Scientist: What is the target?

Colleague: The ribosome hibernation promoting factor from Myxococcota, possibly a single domain of it. The site spans several strands and adjoining loops, mixing charged and hydrophobic residues.

Scientist: Here is the target sequence: MEIQHTAKDFELTDAIRGYAEEKFGKACSQLDGFSGIRLHLTYEQIGHSNHGDNQGCTAILFVPNSEPLKAEEATSDLYATIDAAAKDIERQVRRYREKHIERQQRGG

The starting binder is an antibody Fv: VH: EVQLVESGGGLVQPGGSLRLSCAASGFTSNRRYMHWVRQAPGKGLEWVASIYLSNGRTYYADSVKGRFTISADTSKNTAYLQMNSLRAEDTAVYYCAREGDVKDDTLKNYWGQGTLVTVSS VL: DIQMTQSPSSLSASVGDRVTITCRASQSIGWDLAWYQQKPGKAPKLLIYSADYLLSGVPSRFSGSRSGTDFTLTISSLQPEDFATYYCQQEVNSRYWTFGQGTKVEIK

This is the structural model for those sequences.
């Protein structure tokens, strides 16, 4: 799975990048062996303040024969934001994978 | 429905000033860039300026830096392009464009219809 | 600065032809490339974003692909309504955009 990172008015460290790749790699592991899987991650600091839920992460996962799977999260800590977005993607991947299996069984 | 509407274009003499407006509707997030892009008659698209709506940070093409000012009033969902010291080469259709919300694909950009600015004697 | 070199500048084709338009980025832009169609007197219309994702409502004869810094727009069977000017656009960090110079597709 190819993962692309984009920072909106934000500098992304290697530590954050590595953490996100690990978390989303696990979240999308049920899609291993699929072709055309691509994840775009966008990071941002919302507003000028370091107060509140100002650490944003948006995930867009491109999958075959479906609209992209999407998550947008914001918390006060970017690592926690990444965790939340990855869990949301994982739930959606599970539902997508289940529909893929059902279609194969019915169409078979 | 997402909509962007430009206004304020017209005829102006060289050295003059003009202010363009871009009224936005149907957007729910200010975690987005707003852009101005221009197109001279018979020419390609040229990026002019951008503003990040949540923090007001601005960026300019070298061709307009120091003469044009992009701004936004998020309470009115409106962006502006103040154009000063206008030159004949600034004659173009000016488009505003904005990044969409997550519900509409955040990588998707929306465009207005354009407003014509003519700079001539 | 990132430059986009688009080719050809113009081409003539007949209805039913396969048409290919290319853009090369001067440095890596990942998947951050869009394709636009523009007809005279109209705003640019987005066809493809993220290099290969076709917008809903855009005919399936349009497709995009990426190989490194080389990007391709393909029209598999040209239709009368496809005679227009096409632009590629990079948006690596969304702060600024760079457009290719355009490709005018004319009726033969």
């Amino acid at each position: 799975m190819e993962i692309q990172h984009t920072a909106k008015d934000f500098e992304l460290t290697d530590a954050i990048r590595g953490y996100a790749e690990e978390k989303f790699g696990k979240a999308c592991s049920q899609l291993d062996g699929f072709s055309g899987i691509r994840l775009h991650l966008t990071y941002e600091q919302i507003g000028h303040s370091n107060h509140g839920d100002n650490q944003g992460c948006t995930a867009i996962l491109f999958v075959p024969n479906s609209e992209p799977l999407k998550a947008e999260e914001a918390t006060s800590d970017l690592y926690a934001t990444i965790d939340a977005a990855a869990k949301d993607i994982e739930r959606q991947v599970r539902r997508y994978r289940e529909k893929h299996i059902e279609r194969q069984q019915r169409g078979g | 429905e997402v909509q962007l509407v430009e206004s304020g274009g017209g005829l102006v003499q060289p050295g003059g000033s003009l202010r363009l407006s871009c009224a936005a509707s149907g957007f729910t997030s200010n975690r987005r860039y707003m852009h101005w892009v221009r197109q001279a008659p018979g020419k390609g698209l040229e990026w002019v300026a951008s503003i990040y709506l949540s923090n007001g940070r601005t960026y300019y093409a070298d061709s307009v830096k120091g003469r044009f000012t992009i701004s936004a009033d998020t309470s009115k969902n409106t962006a502006y392009l103040q154009m000063n010291s206008l030159r004949a080469e600034d004659t173009a259709v000016y488009y505003c464009a904005r990044e969409g919300d997550v519900k509409d694909d955040t990588l998707k950009n929306y465009w207005g219809q354009g407003t014509l600015v003519t700079v001539s004697s | 600065d990132i430059q986009m070199t688009q080719s050809p500048s113009s081409l003539s084709a007949s209805v039913g032809d396969r048409v290919t338009i290319t853009c090369r980025a001067s440095q890596s832009i990942g998947w951050d490339l869009a394709w636009y169609q523009q007809k005279p007197g109209k705003a640019p219309k987005l066809l493809i974003y993220s290099a290969d994702y076709l917008l809903s409502g855009v005919p399936s004869r349009f497709s995009g692909s990426r190989s490194g810094t080389d990007f391709t727009l393909t029209i598999s069977s040209l239709q009368p309504e496809d005679f227009a000017t096409y632009y590629c656009q990079q948006e690596v960090n969304s702060r600024y955009w760079t457009f290719g110079q355009g490709t005018k597709v004319e009726i033969k």

How should I read the results?

Colleague: The structures are models, so every effect on binding is a prediction. H: and L: mark the binder's heavy and light chains, each numbered sequentially, and target residues have no prefix. Each mutant is built on and compared with the baseline, the best design so far.

Scientist: Does H:R57Y with H:L107R make the binder stickier?

Colleague: No, it is predicted to be far less sticky, with no reliable pose. In the baseline, H:R57 lies against D9, and H:L107 against I60 and F62. Removing a positive charge beside an aspartate could hurt, as could pushing one into a hydrophobic patch, but their shares can't be separated.

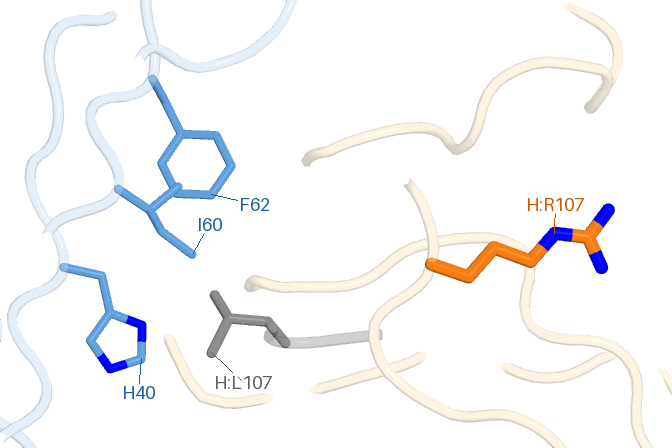
H:L107R overlaid on the baseline pose near H40, I60 and F62, with the old side chain gray, the new one orange and target residues blue. Each close-up shows one of several predicted models, with close polar atoms joined by dashes; the description keeps to bonds found in a majority of the models.

Scientist: Which way does binding move with L:D32G plus L:Y49D?

Colleague: Sharply downward in the prediction, and the model cannot place the mutant with confidence. L:D32 hydrogen-bonds to Q4, and the framework residue L:Y49 rests on F62. Glycine has no side chain for that bond, and aspartate is a poor partner for a phenyl ring. Either could be responsible.

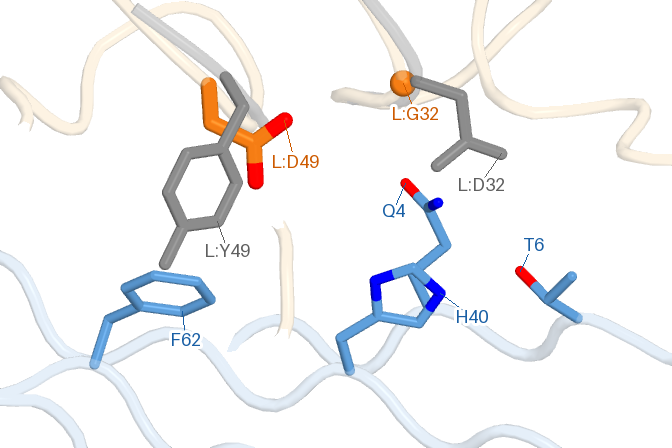
L:Y49D and L:D32G overlaid on the baseline pose, with Q4, T6, H40 and F62.

Scientist: Does H:T106V outperform the baseline?

Colleague: No, their predicted binding is alike. This CDR-H3 threonine only grazes I60, while valine, with a methyl replacing the hydroxyl, packs against it. That suits an isoleucine but brings no clear gain, so the starting design remains the baseline.

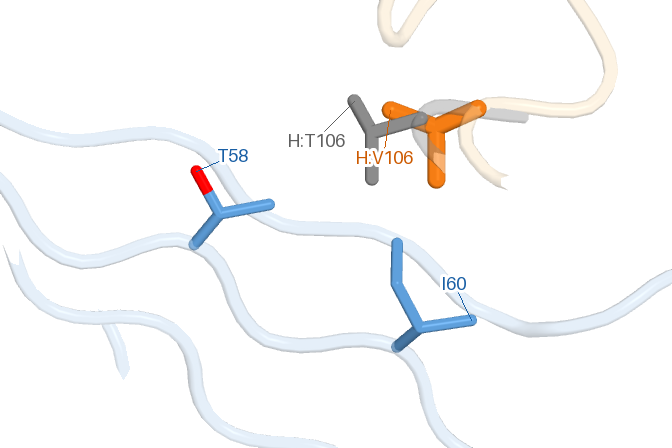
H:T106V beside T58 and I60.

Scientist: Does H:Y33E leave binding better or worse?

Colleague: Better, as modelled. In CDR-H1, the tyrosine leans against K8, whereas glutamate forms a salt bridge with it. Pairing the lysine's charge is probably worth more than covering it with a ring. This mutant becomes the baseline.

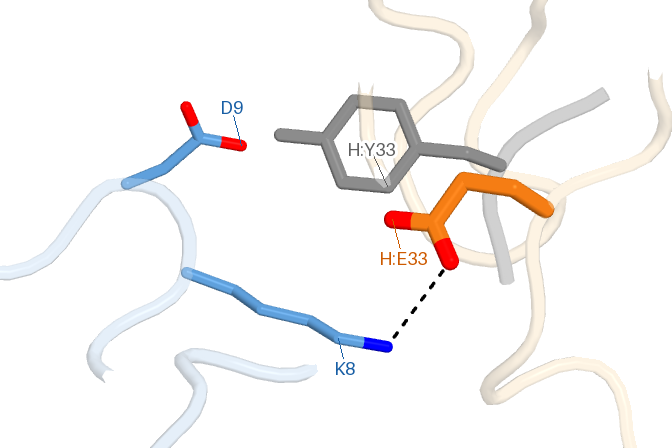
H:Y33E beside K8 and D9.

Scientist: Does L:I29S reduce the binder's hold?

Colleague: Yes, the predicted hold is reduced. Both side chains only brush Q4, so the contacts don't explain it. The isoleucine may support CDR-L1 from within, which small, polar serine would do poorly.

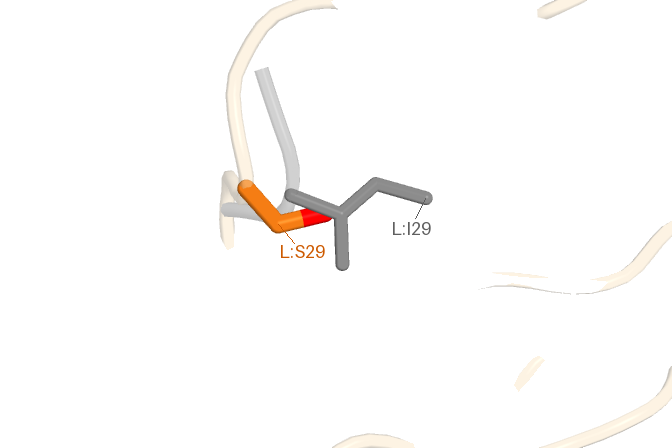
L:I29S, with no target residue close enough to be drawn.

Scientist: Does H:N55T make it stickier?

Colleague: No, the model has it much less sticky. H:N55, in CDR-H2, sits against G47 and makes a hydrogen bond to H48 involving the backbone. Threonine loses both and merely skims D9, Q45, G47 and H48. Its branched shape may fit this target loop badly.

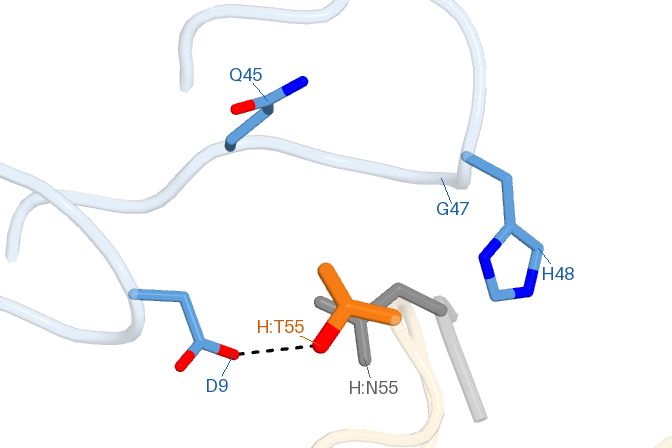
H:N55T with D9, Q45, G47 and H48.

Scientist: In which direction does L:W31K take binding?

Colleague: Steeply downward by prediction, leaving no dependable pose. This CDR-L1 tryptophan lies across E2 and R38, hydrogen-bonds to E2, and has a backbone bond with Q4. Lysine might pair with E2, but it lacks the broad ring and brings positive charge near R38, which plausibly costs more.

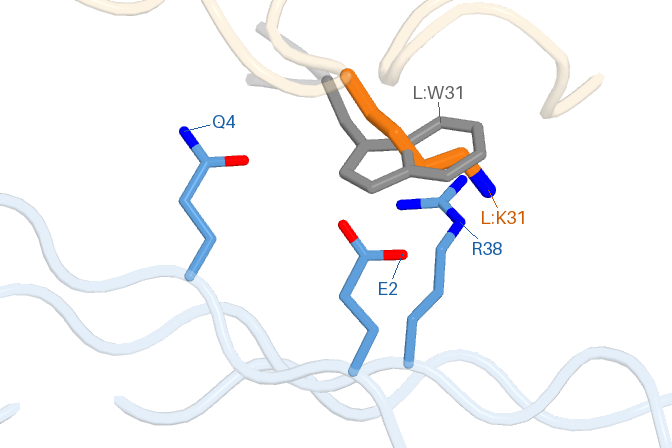
L:W31K overlaid on the baseline pose, with E2, Q4 and R38.

Scientist: Does H:N55M bind better than the baseline?

Colleague: No, it is expected to underperform badly, and its placement is too uncertain to read new contacts. With both threonine and methionine faring poorly, I infer that the fit against G47 and H48 depends on asparagine's compact amide or the loop shape it allows.

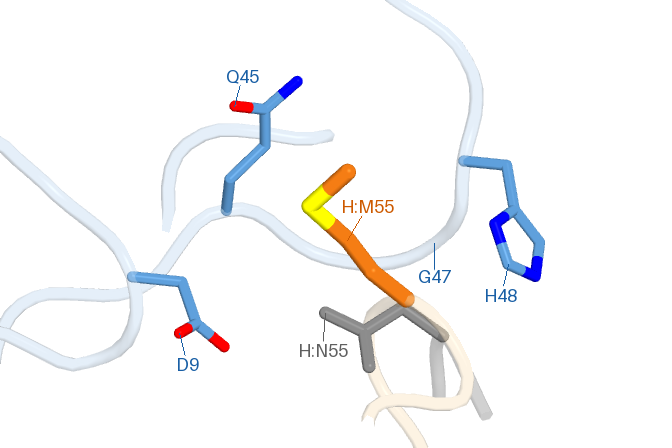
H:N55M overlaid on the baseline pose, with D9, Q45, G47 and H48.

Scientist: Is binding better or worse with H:Y52E?

Colleague: Worse, in the prediction. This CDR-H2 tyrosine hydrogen-bonds to E44. Glutamate gives up that bond and puts a negative charge close to D9. So the swap that helps at H:33 likely meets repulsion here.

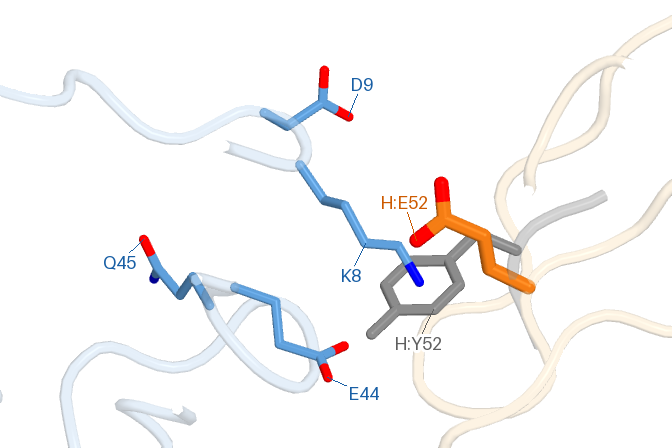
H:Y52E with K8, D9, E44 and Q45.

Scientist: Does H:V102P together with L:Y53W loosen the hold?

Colleague: Yes, the modelled hold is looser. In CDR-H3, valine packs against E72, while proline makes only glancing contact with K70 and E72. In CDR-L2, tryptophan keeps the tyrosine's contacts with F62 and P68 but drops its hydrogen bond to E67. Each gives something up, so neither can be singled out.

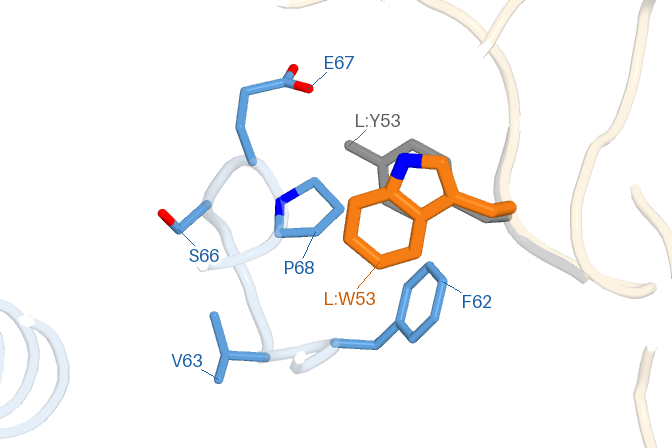
L:Y53W with F62, V63, S66, E67 and P68.

Scientist: Does combining H:T106V and H:N109S make it stickier?

Colleague: Yes, it is predicted to be stickier. Valine again turns a light touch on I60 into packing, while neither residue at H:109 has a lasting target contact. H:T106V alone makes little difference on the starting design, and H:N109S has no mutant of its own, so the source of the gain is unclear. Serine might act indirectly on CDR-H3. Both join H:Y33E in the baseline.

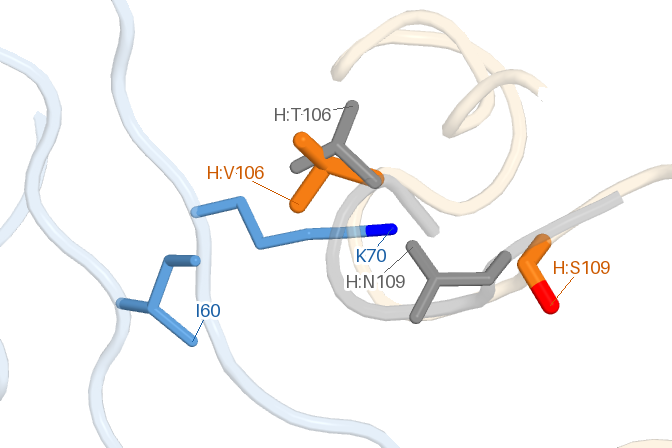
H:T106V and H:N109S with I60 and K70.

Scientist: Which way does binding go with H:S29F?

Colleague: Far downward, as computed, with no trustworthy pose. The serine has only marginal contact with E72, so lost contacts hardly explain it. A bulky ring may crowd the interface or reshape CDR-H1, whose H:R31 and H:R32 both pair with E72.

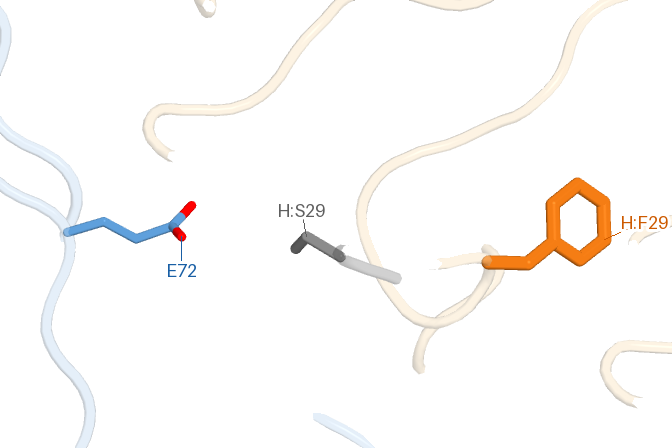
H:S29F overlaid on the baseline pose near E72.

Scientist: Does H:R32N outperform the baseline?

Colleague: No, it is predicted to fall far short, and the model settles on no convincing complex. Asparagine is shorter and neutral, so it cannot replace the arginine's salt bridge with E72. That suggests the bridge is an important anchor.

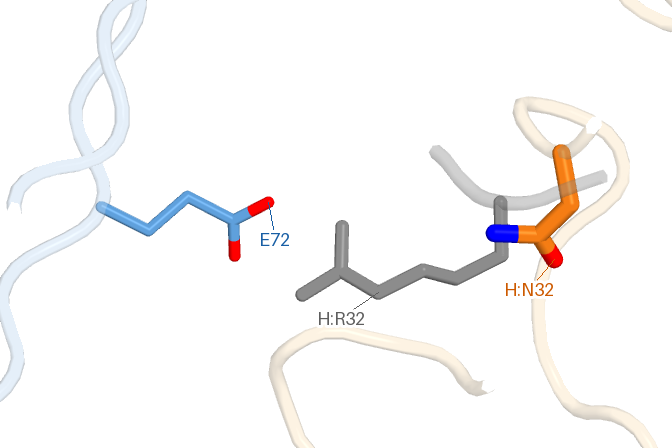
H:R32N overlaid on the baseline pose near E72.

Scientist: Does L:V92Y leave binding better or worse?

Colleague: Worse, according to the model. This CDR-L3 valine has no consistent target contact. Tyrosine just reaches Q4 and T6, while L:W31 loses its packing on H40. The added bulk may disturb a good contact in exchange for marginal ones.

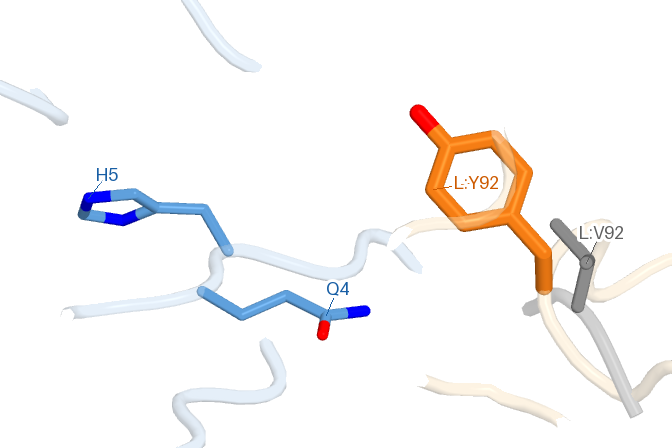
L:V92Y with Q4 and H5.

Scientist: Does L:G30I reduce the hold?

Colleague: Yes, the predicted hold is greatly reduced. Glycine brushes Q4, and isoleucine only brushes E2 and Q4. Elsewhere H:R31 gains packing on E44, but H:V106 loses it on I60 and L:W31 on H40. A branched side chain in CDR-L1 may shift how the whole Fv sits.

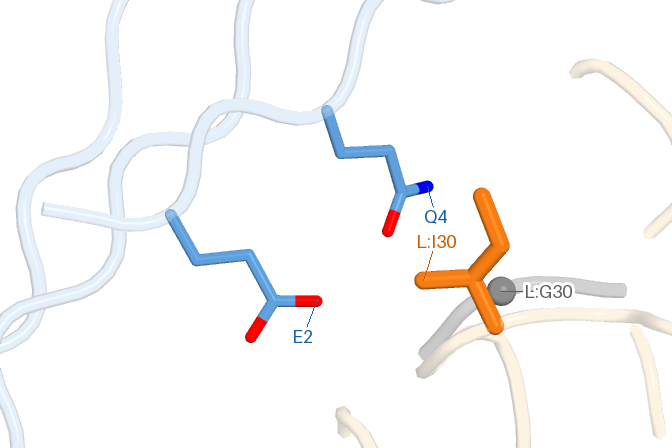
L:G30I with E2 and Q4.

Scientist: Which design is best overall?

Colleague: The one carrying H:Y33E, H:T106V and H:N109S. It has a confidently modelled interface and is predicted to bind far better than the start.

Its sequence is: VH: EVQLVESGGGLVQPGGSLRLSCAASGFTSNRREMHWVRQAPGKGLEWVASIYLSNGRTYYADSVKGRFTISADTSKNTAYLQMNSLRAEDTAVYYCAREGDVKDDVLKSYWGQGTLVTVSS VL: DIQMTQSPSSLSASVGDRVTITCRASQSIGWDLAWYQQKPGKAPKLLIYSADYLLSGVPSRFSGSRSGTDFTLTISSLQPEDFATYYCQQEVNSRYWTFGQGTKVEIK

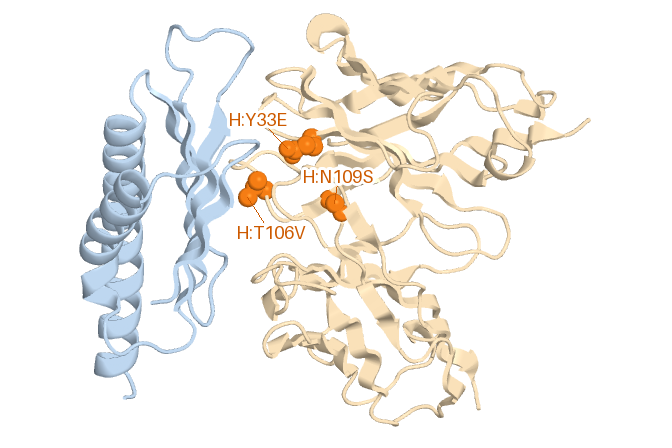
The final complex, with the target pale blue, the binder pale orange and side chains that differ from the start as orange spheres.

Scientist: What does this target want from a binder?

Colleague: The predictions favor charges matched to their partners: glutamate at H:33 for K8, and arginine at H:32 for E72. The final model also pairs H:R31 with E44 and E72, H:R57 with D9, L:D52 with R38, and L:R66 with E2. They favor tyrosine at H:52 for its bond to E44, asparagine at H:55 against G47 and H48, and tryptophan at L:31 across E2, Q4, R38 and H40.

Over I60, F62 and P68, they point to hydrophobic or aromatic residues at H:106, H:107, L:49 and L:53, though that evidence comes mostly from paired substitutions, as does the case for serine at H:109.

They disfavor charges on that patch, an acid at H:52 near D9, serine in place of L:I29, and added bulk at H:29, L:30 or L:92, even though those positions have little contact with the target.